A proline in an extended loop lies at the heart of this site on the terminase small subunit from Rhizobiaceae. Around it is a surface made mostly of loops, with nonpolar side chains, exposed backbone and several arginines. The binder is a helical miniprotein of 65 residues. Nothing here is measured in a laboratory: the structures and the effects on binding are all computed.

Target sequence: MPANPERTGGVQSSFLRDDDLARGRDGDRKVPVPMIGSEIIHIESACWYADVCDKTIREWAKLDGIGRQAGKSATLKVSLPALLMKVDGQLETLERLRSGDRDHPSVEFYLRRAIRLQEEARVGAERRRLESVRAEMRLKTST

Starting binder: MSESERLYYRMLNLLRNPEPGEVYSIFSENYDEIEEILDDEYYDIVYDVYQEALLKARAAAAAAQ

Predicted starting complex, target first:
């Protein structure tokens, strides 16, 4: 086996059995995971990253603790790393994050993935903004 | 004192100087009440205190290894 494997987007998380994960999730709603300010996203971004509707994001925040809301009218704060873990079905990793473990390799994988995705989104948004400005300028000069 | 204020001060007291291994259980055992009863401002403060204590305890445990 190579001593220096390349970085991959896929840890072996998809091979975990459902019954192992189910045994780790007993009882009531799960408390919100800790989240550092740079990891926090709002519901529109969460829907975009996870490709689900806002109702699903709100349900996951309430039941799986991937987000928190101070009150009914307050903004829902969602942890992007936790959202990605939930989407991938990495519930053991999600529990590690919930307990404050940010050093385990499976958790670090999602912390780094969230940073990469936010950077990619930022770059893509800037490119679209510049293209919109160029299109507006062309329209204006065509008249 | 309101029920929200009593819970707020109780949580701050429990989280003031917890044993590192108790931070999660202190918060999780009270979370249904915290979510249901605390006013928005109190919720944010208690959550921030909890999160800081939890991450500090985990960082200290990691450094000791």
């Amino acid at each position: 086996m190579p001593a220096n494997p390349e970085r991959t987007g896929g840890v072996q998380s998809s091979f975990l059995r459902d019954d192992d994960l189910a045994r780790g999730r007993d009882g009531d709603r799960k408390v919100p995971v800790p989240m550092i300010g740079s990891e926090i996203i709002h519901i529109e971004s969460a829907c975009w990253y996870a490709d689900v509707c806002d109702k699903t994001i709100r349900e996951w925040a309430k039941l799986d603790g991937i987000g928190r809301q101070a009150g009914k009218s307050a903004t829902l704060k969602v942890s992007l790393p936790a959202l990605l873990m939930k989407v991938d079905g990495q519930l053991e990793t999600l529990e590690r994050l919930r307990s404050g473990d940010r050093d385990h390799p499976s958790v670090e994988f999602y912390l780094r993935r969230a940073i990469r995705l936010q950077e990619e989104a930022r770059v893509g948004a800037e490119r679209r903004r510049l293209e919109s400005v160029r299109a507006e300028m062309r329209l204006k000069t065509s008249t | 004192m309101s029920e929200s204020e009593r819970l707020y001060y109780r949580m701050l007291n429990l989280l003031r100087n917890p044993e590192p291994g108790e931070v999660y259980s202190i918060f999780s055992e009270n979370y249904d009440e915290i979510e249901e009863i605390l006013d928005d401002e109190y919720y944010d403060i208690v959550y921030d205190v909890y999160q800081e204590a939890l991450l500090k305890a985990r960082a200290a445990a990691a450094a000791a290894q």

That proline is the target's Pro34. In the starting complex, the binder's third helix runs across it, reaching from target Ala70 to Asp101, while the second helix lies against target Arg29, Val31 and Pro32. Each trial applies one or more mutations to the running best, initially the starting binder, and is compared with it.

Trial 1. What happens with p.Glu35Asp, p.Tyr43His and p.Tyr47Asp?

Prediction: Computed binding goes down sharply, and no reliable pose emerges. Beforehand, binder Glu35 forms a salt bridge with target Arg29, and binder Tyr43 rests on target Ala70. Binder Tyr47 lies against target Pro32 and Arg68 and hydrogen-bonds to the Val33 backbone. Trading that ring for a small, charged group is a plausible cost, though the three effects cannot be separated.

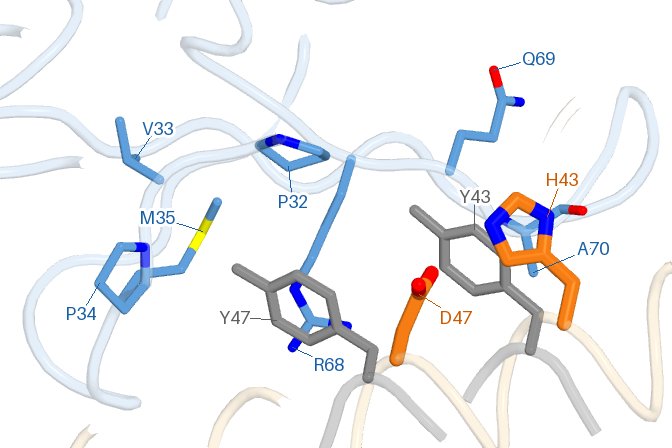
Mutations p.Tyr47Asp and p.Tyr43His near target Pro32, Arg68 and Ala70, with old side chains gray, new ones orange and target residues blue. Here and below, any dashes link polar atoms that lie close in one sampled model; a bond that most other predictions lack is treated as absent in the text.

Trial 2. How does the binder fare with p.Tyr31Leu, p.Tyr43Thr and p.Asp44Tyr?

Prediction: Its computed binding goes down. Binder Leu31 keeps target Val31 and Pro32 and adds Arg29, and binder Thr43 still meets target Ala70. Binder position 44, however, exchanges its salt bridge to target Arg68 for contact with Ala70, and binder Tyr47 loses its backbone hydrogen bond. These polar losses may outweigh the new packing.

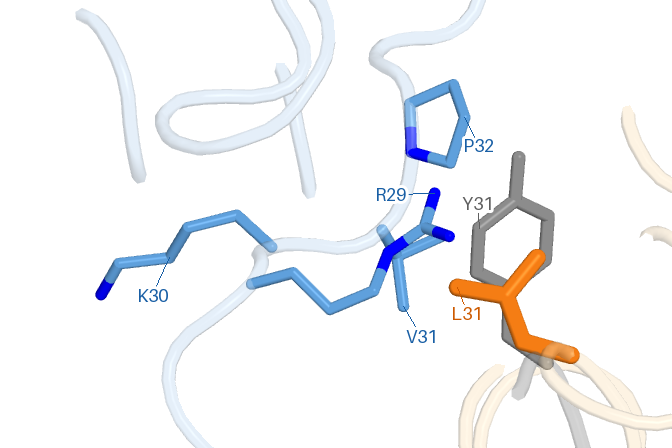
Mutation p.Tyr31Leu beside target Arg29, Val31 and Pro32.

Trial 3. What follows from p.Asp40Thr with p.Gln51Phe?

Prediction: Computed binding goes far down, leaving the binder's placement uncertain. In the running best, binder Asp40 touches target Ala70, while binder Gln51 rests on target Pro34 and hydrogen-bonds to the Met35 backbone. Phenylalanine cannot make that bond, which may account for part of the loss.

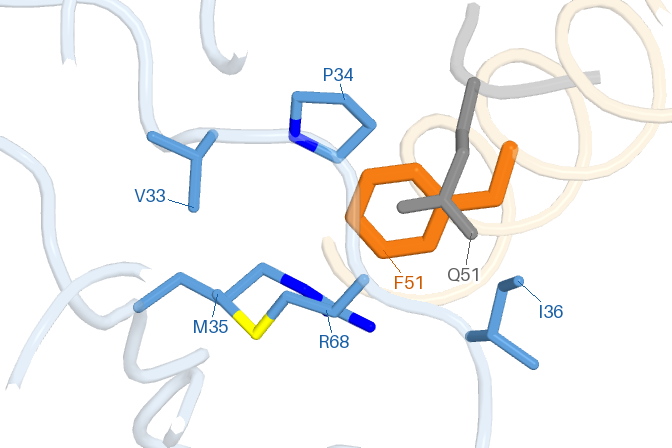
Mutation p.Gln51Phe near target Pro34, Met35 and Ile36.

Trial 4. What do p.Tyr24Phe, p.Leu55Met and p.Arg58Lys do together?

Prediction: They send computed binding down. Binder Phe24 retains target Val31 and Arg98. Binder Met55 only grazes the target, where leucine sits against Pro34 and Gly100, and binder Lys58 lacks arginine's salt bridge to target Asp101. A new hydrogen bond from binder Tyr47 to the backbone of target Pro32 apparently does not compensate. Even conservative substitutions can loosen a fit.

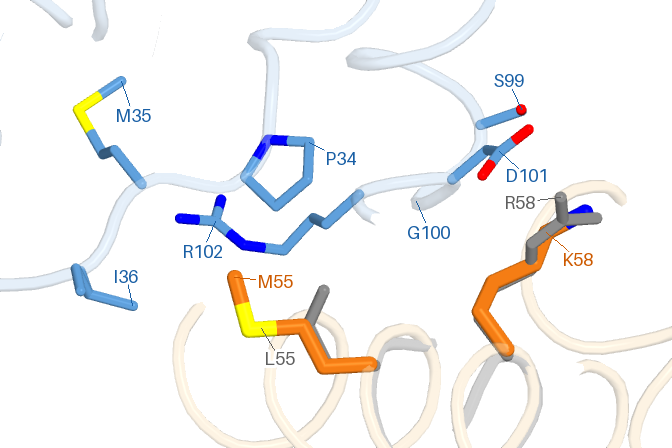
Mutations p.Arg58Lys and p.Leu55Met with target Pro34, Gly100 and Asp101.

Trial 5. What is the effect of p.Tyr43Lys and p.Leu54Gln?

Prediction: Computed binding goes down. Binder Lys43 and Gln54 gain hydrogen bonds to the target backbone, at Ala70 and Ser99 respectively. Yet binder positions 54 and 55 both lose their contact with target Gly100, and binder Tyr47 loses its bond to target Val33. Polar groups must shed water to pair up, so the new bonds may not repay the lost packing.

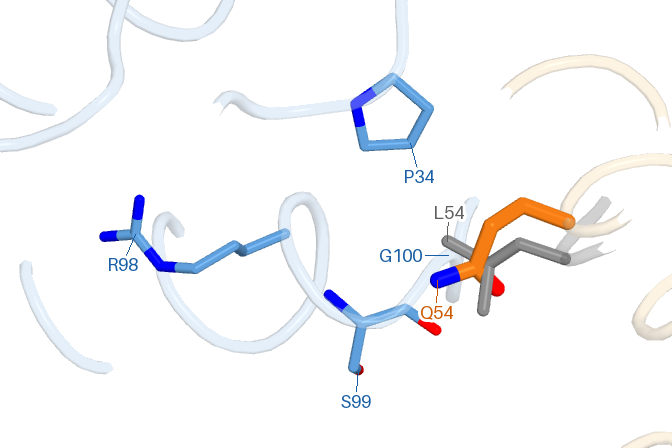
Mutation p.Leu54Gln among target Pro34, Ser99 and Gly100.

Trial 6. Where do p.Asp44Ser and p.Tyr50Met take the design?

Prediction: Computed binding goes down steeply, with no dependable model of the complex. Serine lacks the charge that pairs binder Asp44 with target Arg68, a likely cost. Binder Tyr50 only brushes target Val31 and Arg98, but its replacement may also contribute.

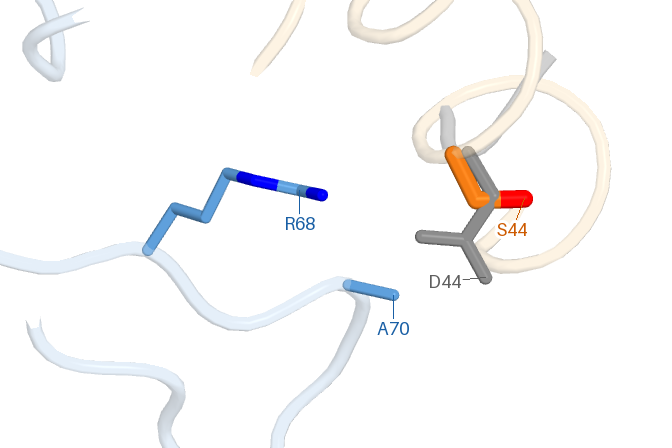
Mutation p.Asp44Ser, laid onto the earlier design's pose, near target Arg68 and Ala70.

Trial 7. What comes of pairing p.Tyr43Gln with p.Leu54Tyr?

Prediction: The pair takes computed binding far down, and the binder cannot be placed reliably. Binder Leu54 normally fits among target Pro34, Ser99 and Gly100, where tyrosine may be too bulky. Removing the binder's Tyr43 ring from target Ala70 could matter too.

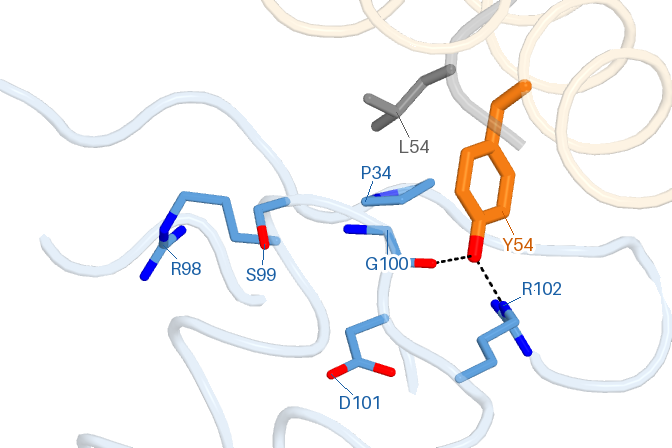
Mutation p.Leu54Tyr with target Pro34 and the stretch from Arg98 to Arg102.

Trial 8. What does p.Leu54Asn do alone?

Prediction: Computed binding goes down by a large margin, and no trustworthy pose remains. Here the effect belongs to one position. Asparagine is close to leucine in size but polar, suggesting that the patch formed by target Pro34, Ser99 and Gly100 prefers a nonpolar partner.

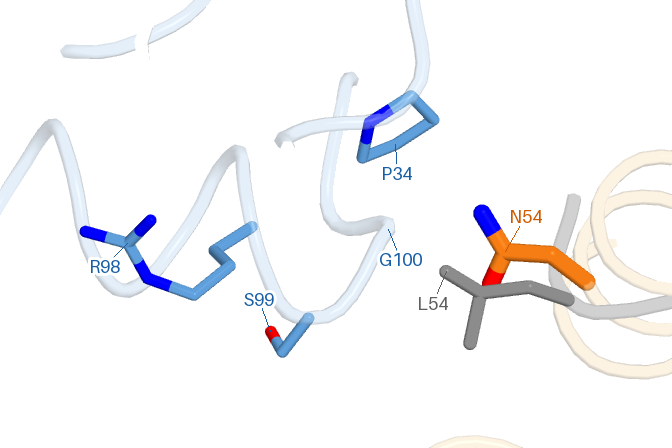
Mutation p.Leu54Asn, laid onto the earlier design's pose, beside target Pro34, Ser99 and Gly100.

Trial 9. How does p.Gln51Tyr compare with the running best?

Prediction: With this mutation, computed binding goes down. The ring still touches target Pro34, but glutamine's hydrogen bond to the target Met35 backbone disappears. Binder Tyr47 picks up a bond to that backbone, while binder Leu54 comes away from target Pro34. Together with trial 3, this suggests that a slender amide suits binder position 51 better than a ring.

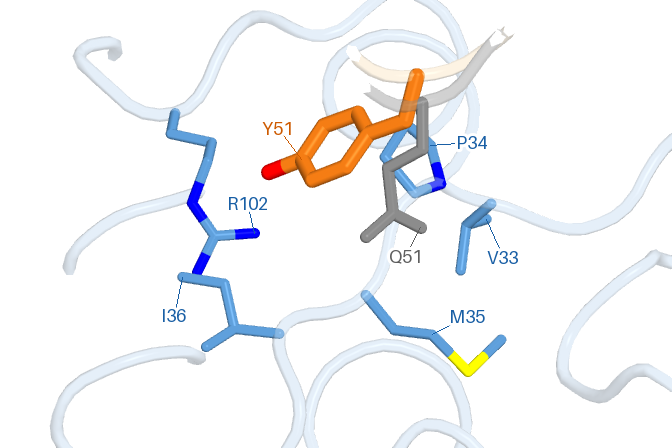
Mutation p.Gln51Tyr alongside target Pro34 and Met35.

Trial 10. What happens with p.Ala62Asn?

Prediction: Computed binding goes up, and this variant becomes the running best. Near the end of the third helix, binder Ala62 scarcely reaches target Asp103. Asparagine both rests against it and hydrogen-bonds to it. The longer, polar side chain probably helps by extending the interface to this acidic edge.

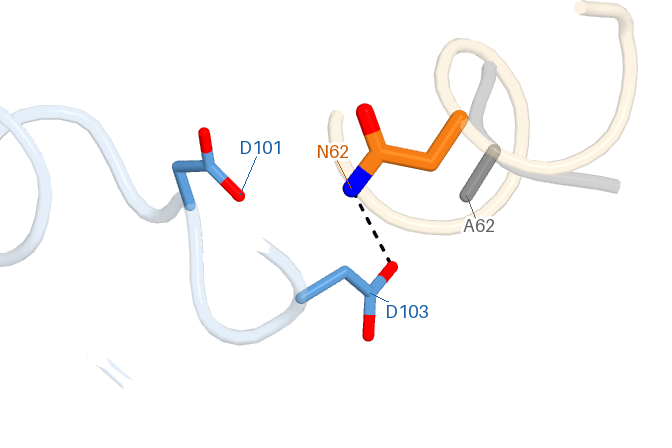
Mutation p.Ala62Asn near target Asp101 and Asp103.

Trial 11. What results from p.Pro18Ala, p.Tyr47Phe and p.Arg58Tyr?

Prediction: Together they bring computed binding up, and all three are carried forward with binder Asn62. Binder position 18, in a loop, has no lasting target contact before or after. Binder Phe47 stays on target Pro32 and Arg68 without tyrosine's backbone bond. Binder Tyr58 still lies against target Gly100 and Asp101, with a hydrogen bond replacing the salt bridge, while binder Asn62 loses its bond to target Asp103. These contacts do not explain the gain.

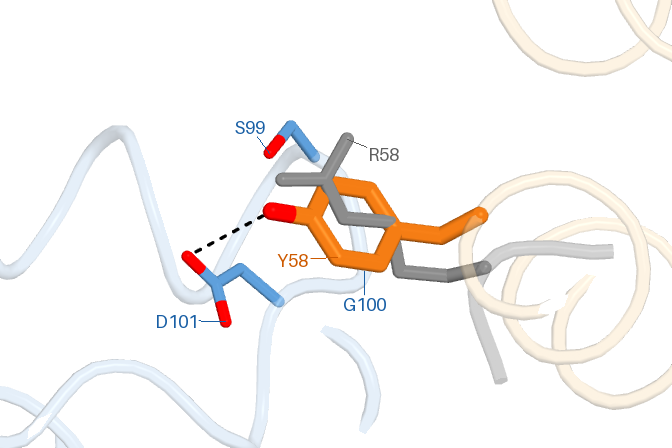
Mutation p.Arg58Tyr beside target Ser99, Gly100 and Asp101.

Trial 12. How does the design respond to p.Leu54Phe and p.Leu55Trp?

Prediction: Computed binding goes down. Binder Phe54 keeps leucine's partners, and binder Trp55 leaves target Gly100 while reaching Met35 and Ile36. The whole binder shifts: its Tyr24 leaves target Val31 and bonds to Glu95, its Asp32 loses a salt bridge to target Arg29, and its Tyr43 parts from target Arg68. Extra bulk at the centre may lever distant contacts apart.

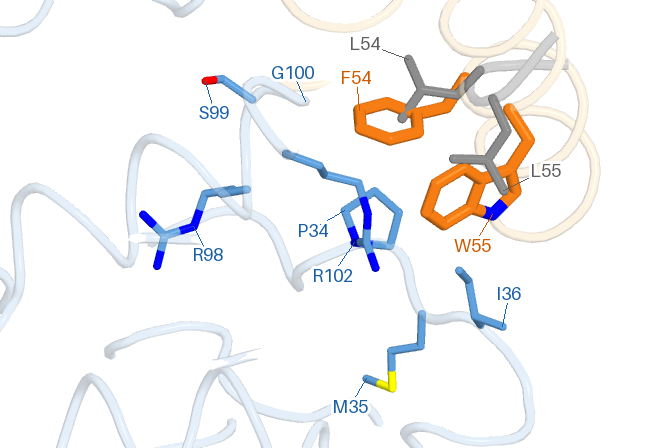
Mutations p.Leu54Phe and p.Leu55Trp around target Pro34, Ile36 and Gly100.

Trial 13. What difference does p.Phe27Ile make?

Prediction: It takes computed binding down. Either side chain, on the binder's second helix, touches target Val31, but with isoleucine the binder settles differently. Binder Tyr50 closes on target Val31, and binder Glu35 loses its salt bridge to target Arg29. The ring may help set the helix's position.

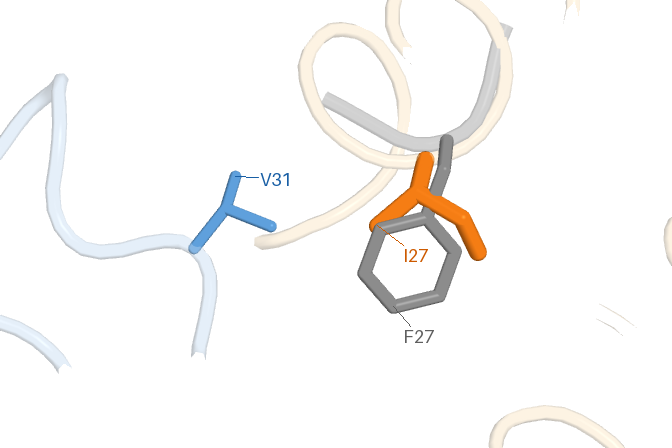
Mutation p.Phe27Ile at target Val31, with the old binder laid onto the new pose.

Trial 14. What follows from p.Glu35Tyr with p.Tyr58Gln?

Prediction: Computed binding goes up, so both join the running best. In place of glutamate's salt bridge, binder Tyr35 hydrogen-bonds to target Arg29 and lies against Arg29, Gln69 and Gly71. It also bonds to the target Lys72 backbone, and its own backbone bonds to that of target Gly71. Binder Gln58 keeps its packing but gives up the hydrogen bond to target Asp101, while binder Asn62 now bonds to target Asp101 and Asp103. Binder Tyr31 leaves target Val31, and binder Asp32 loses its salt bridge. Tyrosine's reach across two target loops is a plausible source of the gain, though neither mutation is tested alone.

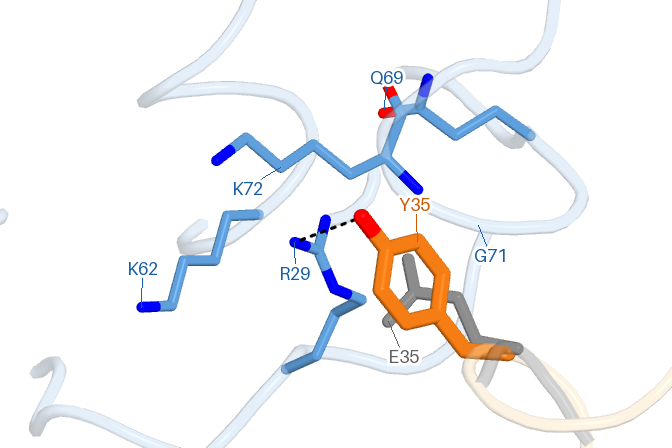
Mutation p.Glu35Tyr among target Arg29, Gln69, Gly71 and Lys72.

Trial 15. What does p.Leu54Tyr do by itself in this background?

Prediction: Computed binding goes down. Binder Tyr54 keeps target Pro34 and Gly100, trades Ser99 for Arg102 and bonds to the Leu97 backbone. Across the interface, binder Tyr35 loses its hold on target Gly71 and Lys72. As in trial 12, a ring here seems to be accommodated at the expense of contacts elsewhere.

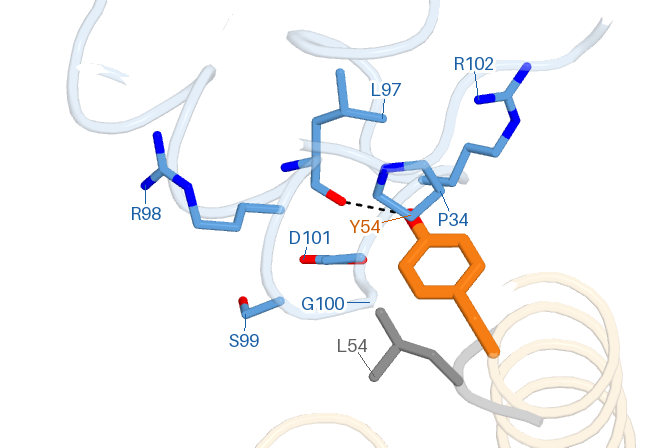
Mutation p.Leu54Tyr near target Pro34, Leu97, Gly100 and Arg102.

Trial 16. What is the effect of p.Ser28Phe, p.Tyr35Ser and p.Tyr43Met?

Prediction: This combination drives computed binding far down. Binder Ser35 keeps only the hydrogen bond to target Arg29, and binder Met43 holds target Ala70 but loses Arg68 and Gln69. Binder Phe28 gains packing against target Val31, and binder Asp40 bonds to the target Gly71 backbone, but these seem poor substitutes for the broad surfaces of the tyrosines.

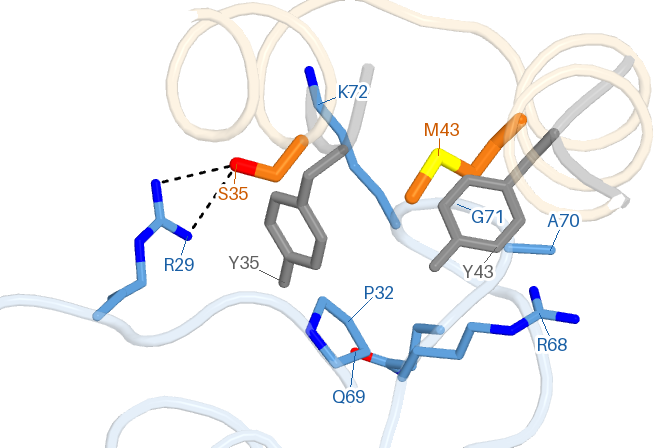
Mutations p.Tyr35Ser and p.Tyr43Met with target Arg29 and the loop from Arg68 to Lys72.

Trial 17. How do p.Asp40Met, p.Phe47Tyr and p.Tyr50Glu fare?

Prediction: Computed binding goes down heavily, and the pose becomes uncertain. Beforehand, binder Asp40 touches target Ala70, and binder Phe47 covers target Pro32, Pro34 and Arg68. Earlier designs accommodate Tyr47, so suspicion falls more on the other mutations. Binder Glu50, for instance, would put a charge near the nonpolar target Val31 and Pro32.

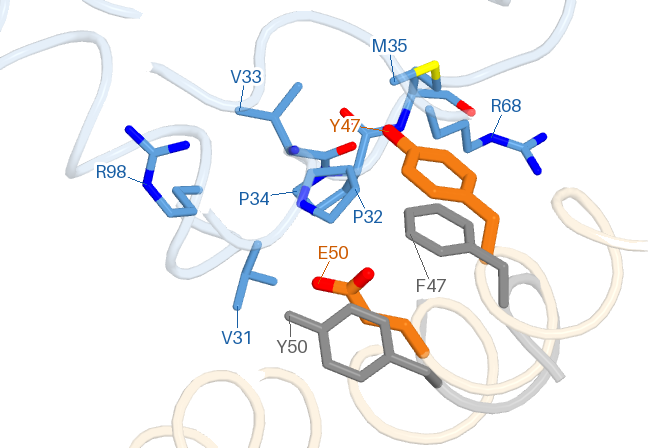
Mutations p.Phe47Tyr and p.Tyr50Glu, laid onto the earlier design's pose, near target Val31, Pro32, Arg68 and Arg98.

Trial 18. What comes of p.Asp39Leu, p.Tyr43Leu and p.Phe47Asn?

Prediction: Computed binding goes a long way down. Binder position 39, in a loop, makes no persistent target contact either way. Binder Leu43 retains only target Ala70, and binder Asn47 keeps target Arg68 but loses Pro32 and Pro34. Binder Asn62 also drops its bond to target Asp101. Lost aromatic packing is the likeliest explanation.

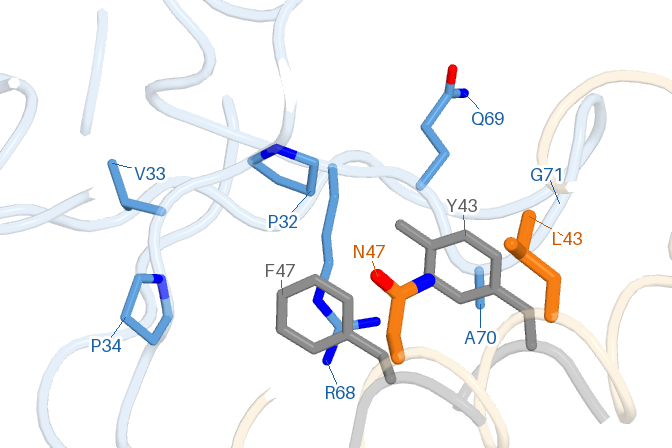
Mutations p.Tyr43Leu and p.Phe47Asn beside target Pro32, Pro34, Arg68 and Ala70.

The best design overall is that of trial 14, with computed binding far above that of the start. It differs from the starting binder by p.Pro18Ala, p.Glu35Tyr, p.Tyr47Phe, p.Arg58Gln and p.Ala62Asn.

Final binder: MSESERLYYRMLNLLRNAEPGEVYSIFSENYDEIYEILDDEYYDIVFDVYQEALLKAQAAANAAQ

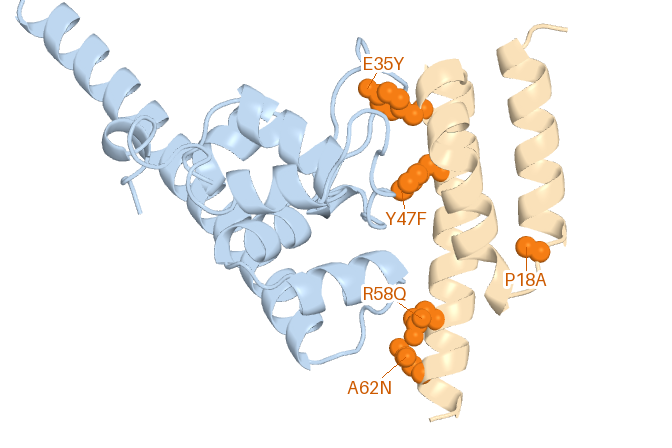
The whole final complex, with the target pale blue, the binder pale orange and side chains that differ from the start as orange spheres.

Around target Pro34, the predictions favor a close fit from the binder's third helix: an aromatic ring at 47, glutamine at 51 to bond with the target Met35 backbone, and leucines at 54 and 55. The evidence is clearest at binder positions 51 and 54, where single mutations isolate the effect. Toward the target's acidic Asp101 and Asp103, they favor a hydrogen-bonding asparagine at binder position 62, while position 58 does not appear to need a positive charge.

On the other flank, the predictions favor binder Phe27 against target Val31, binder Tyr35 and Tyr43 along the target loop from Arg68 to Lys72, and an acidic binder Asp44, which pairs with target Arg68 and Lys77 in the final complex. Support for the last three comes from combined mutations and is less certain. The changes to avoid, by these predictions, are polar or bulky residues at binder position 54, rings at 51, and small replacements for the aromatics at 35, 43 and 47. Binder Tyr50 also deserves caution despite its light contact, since both variants that replace it lose a reliable pose.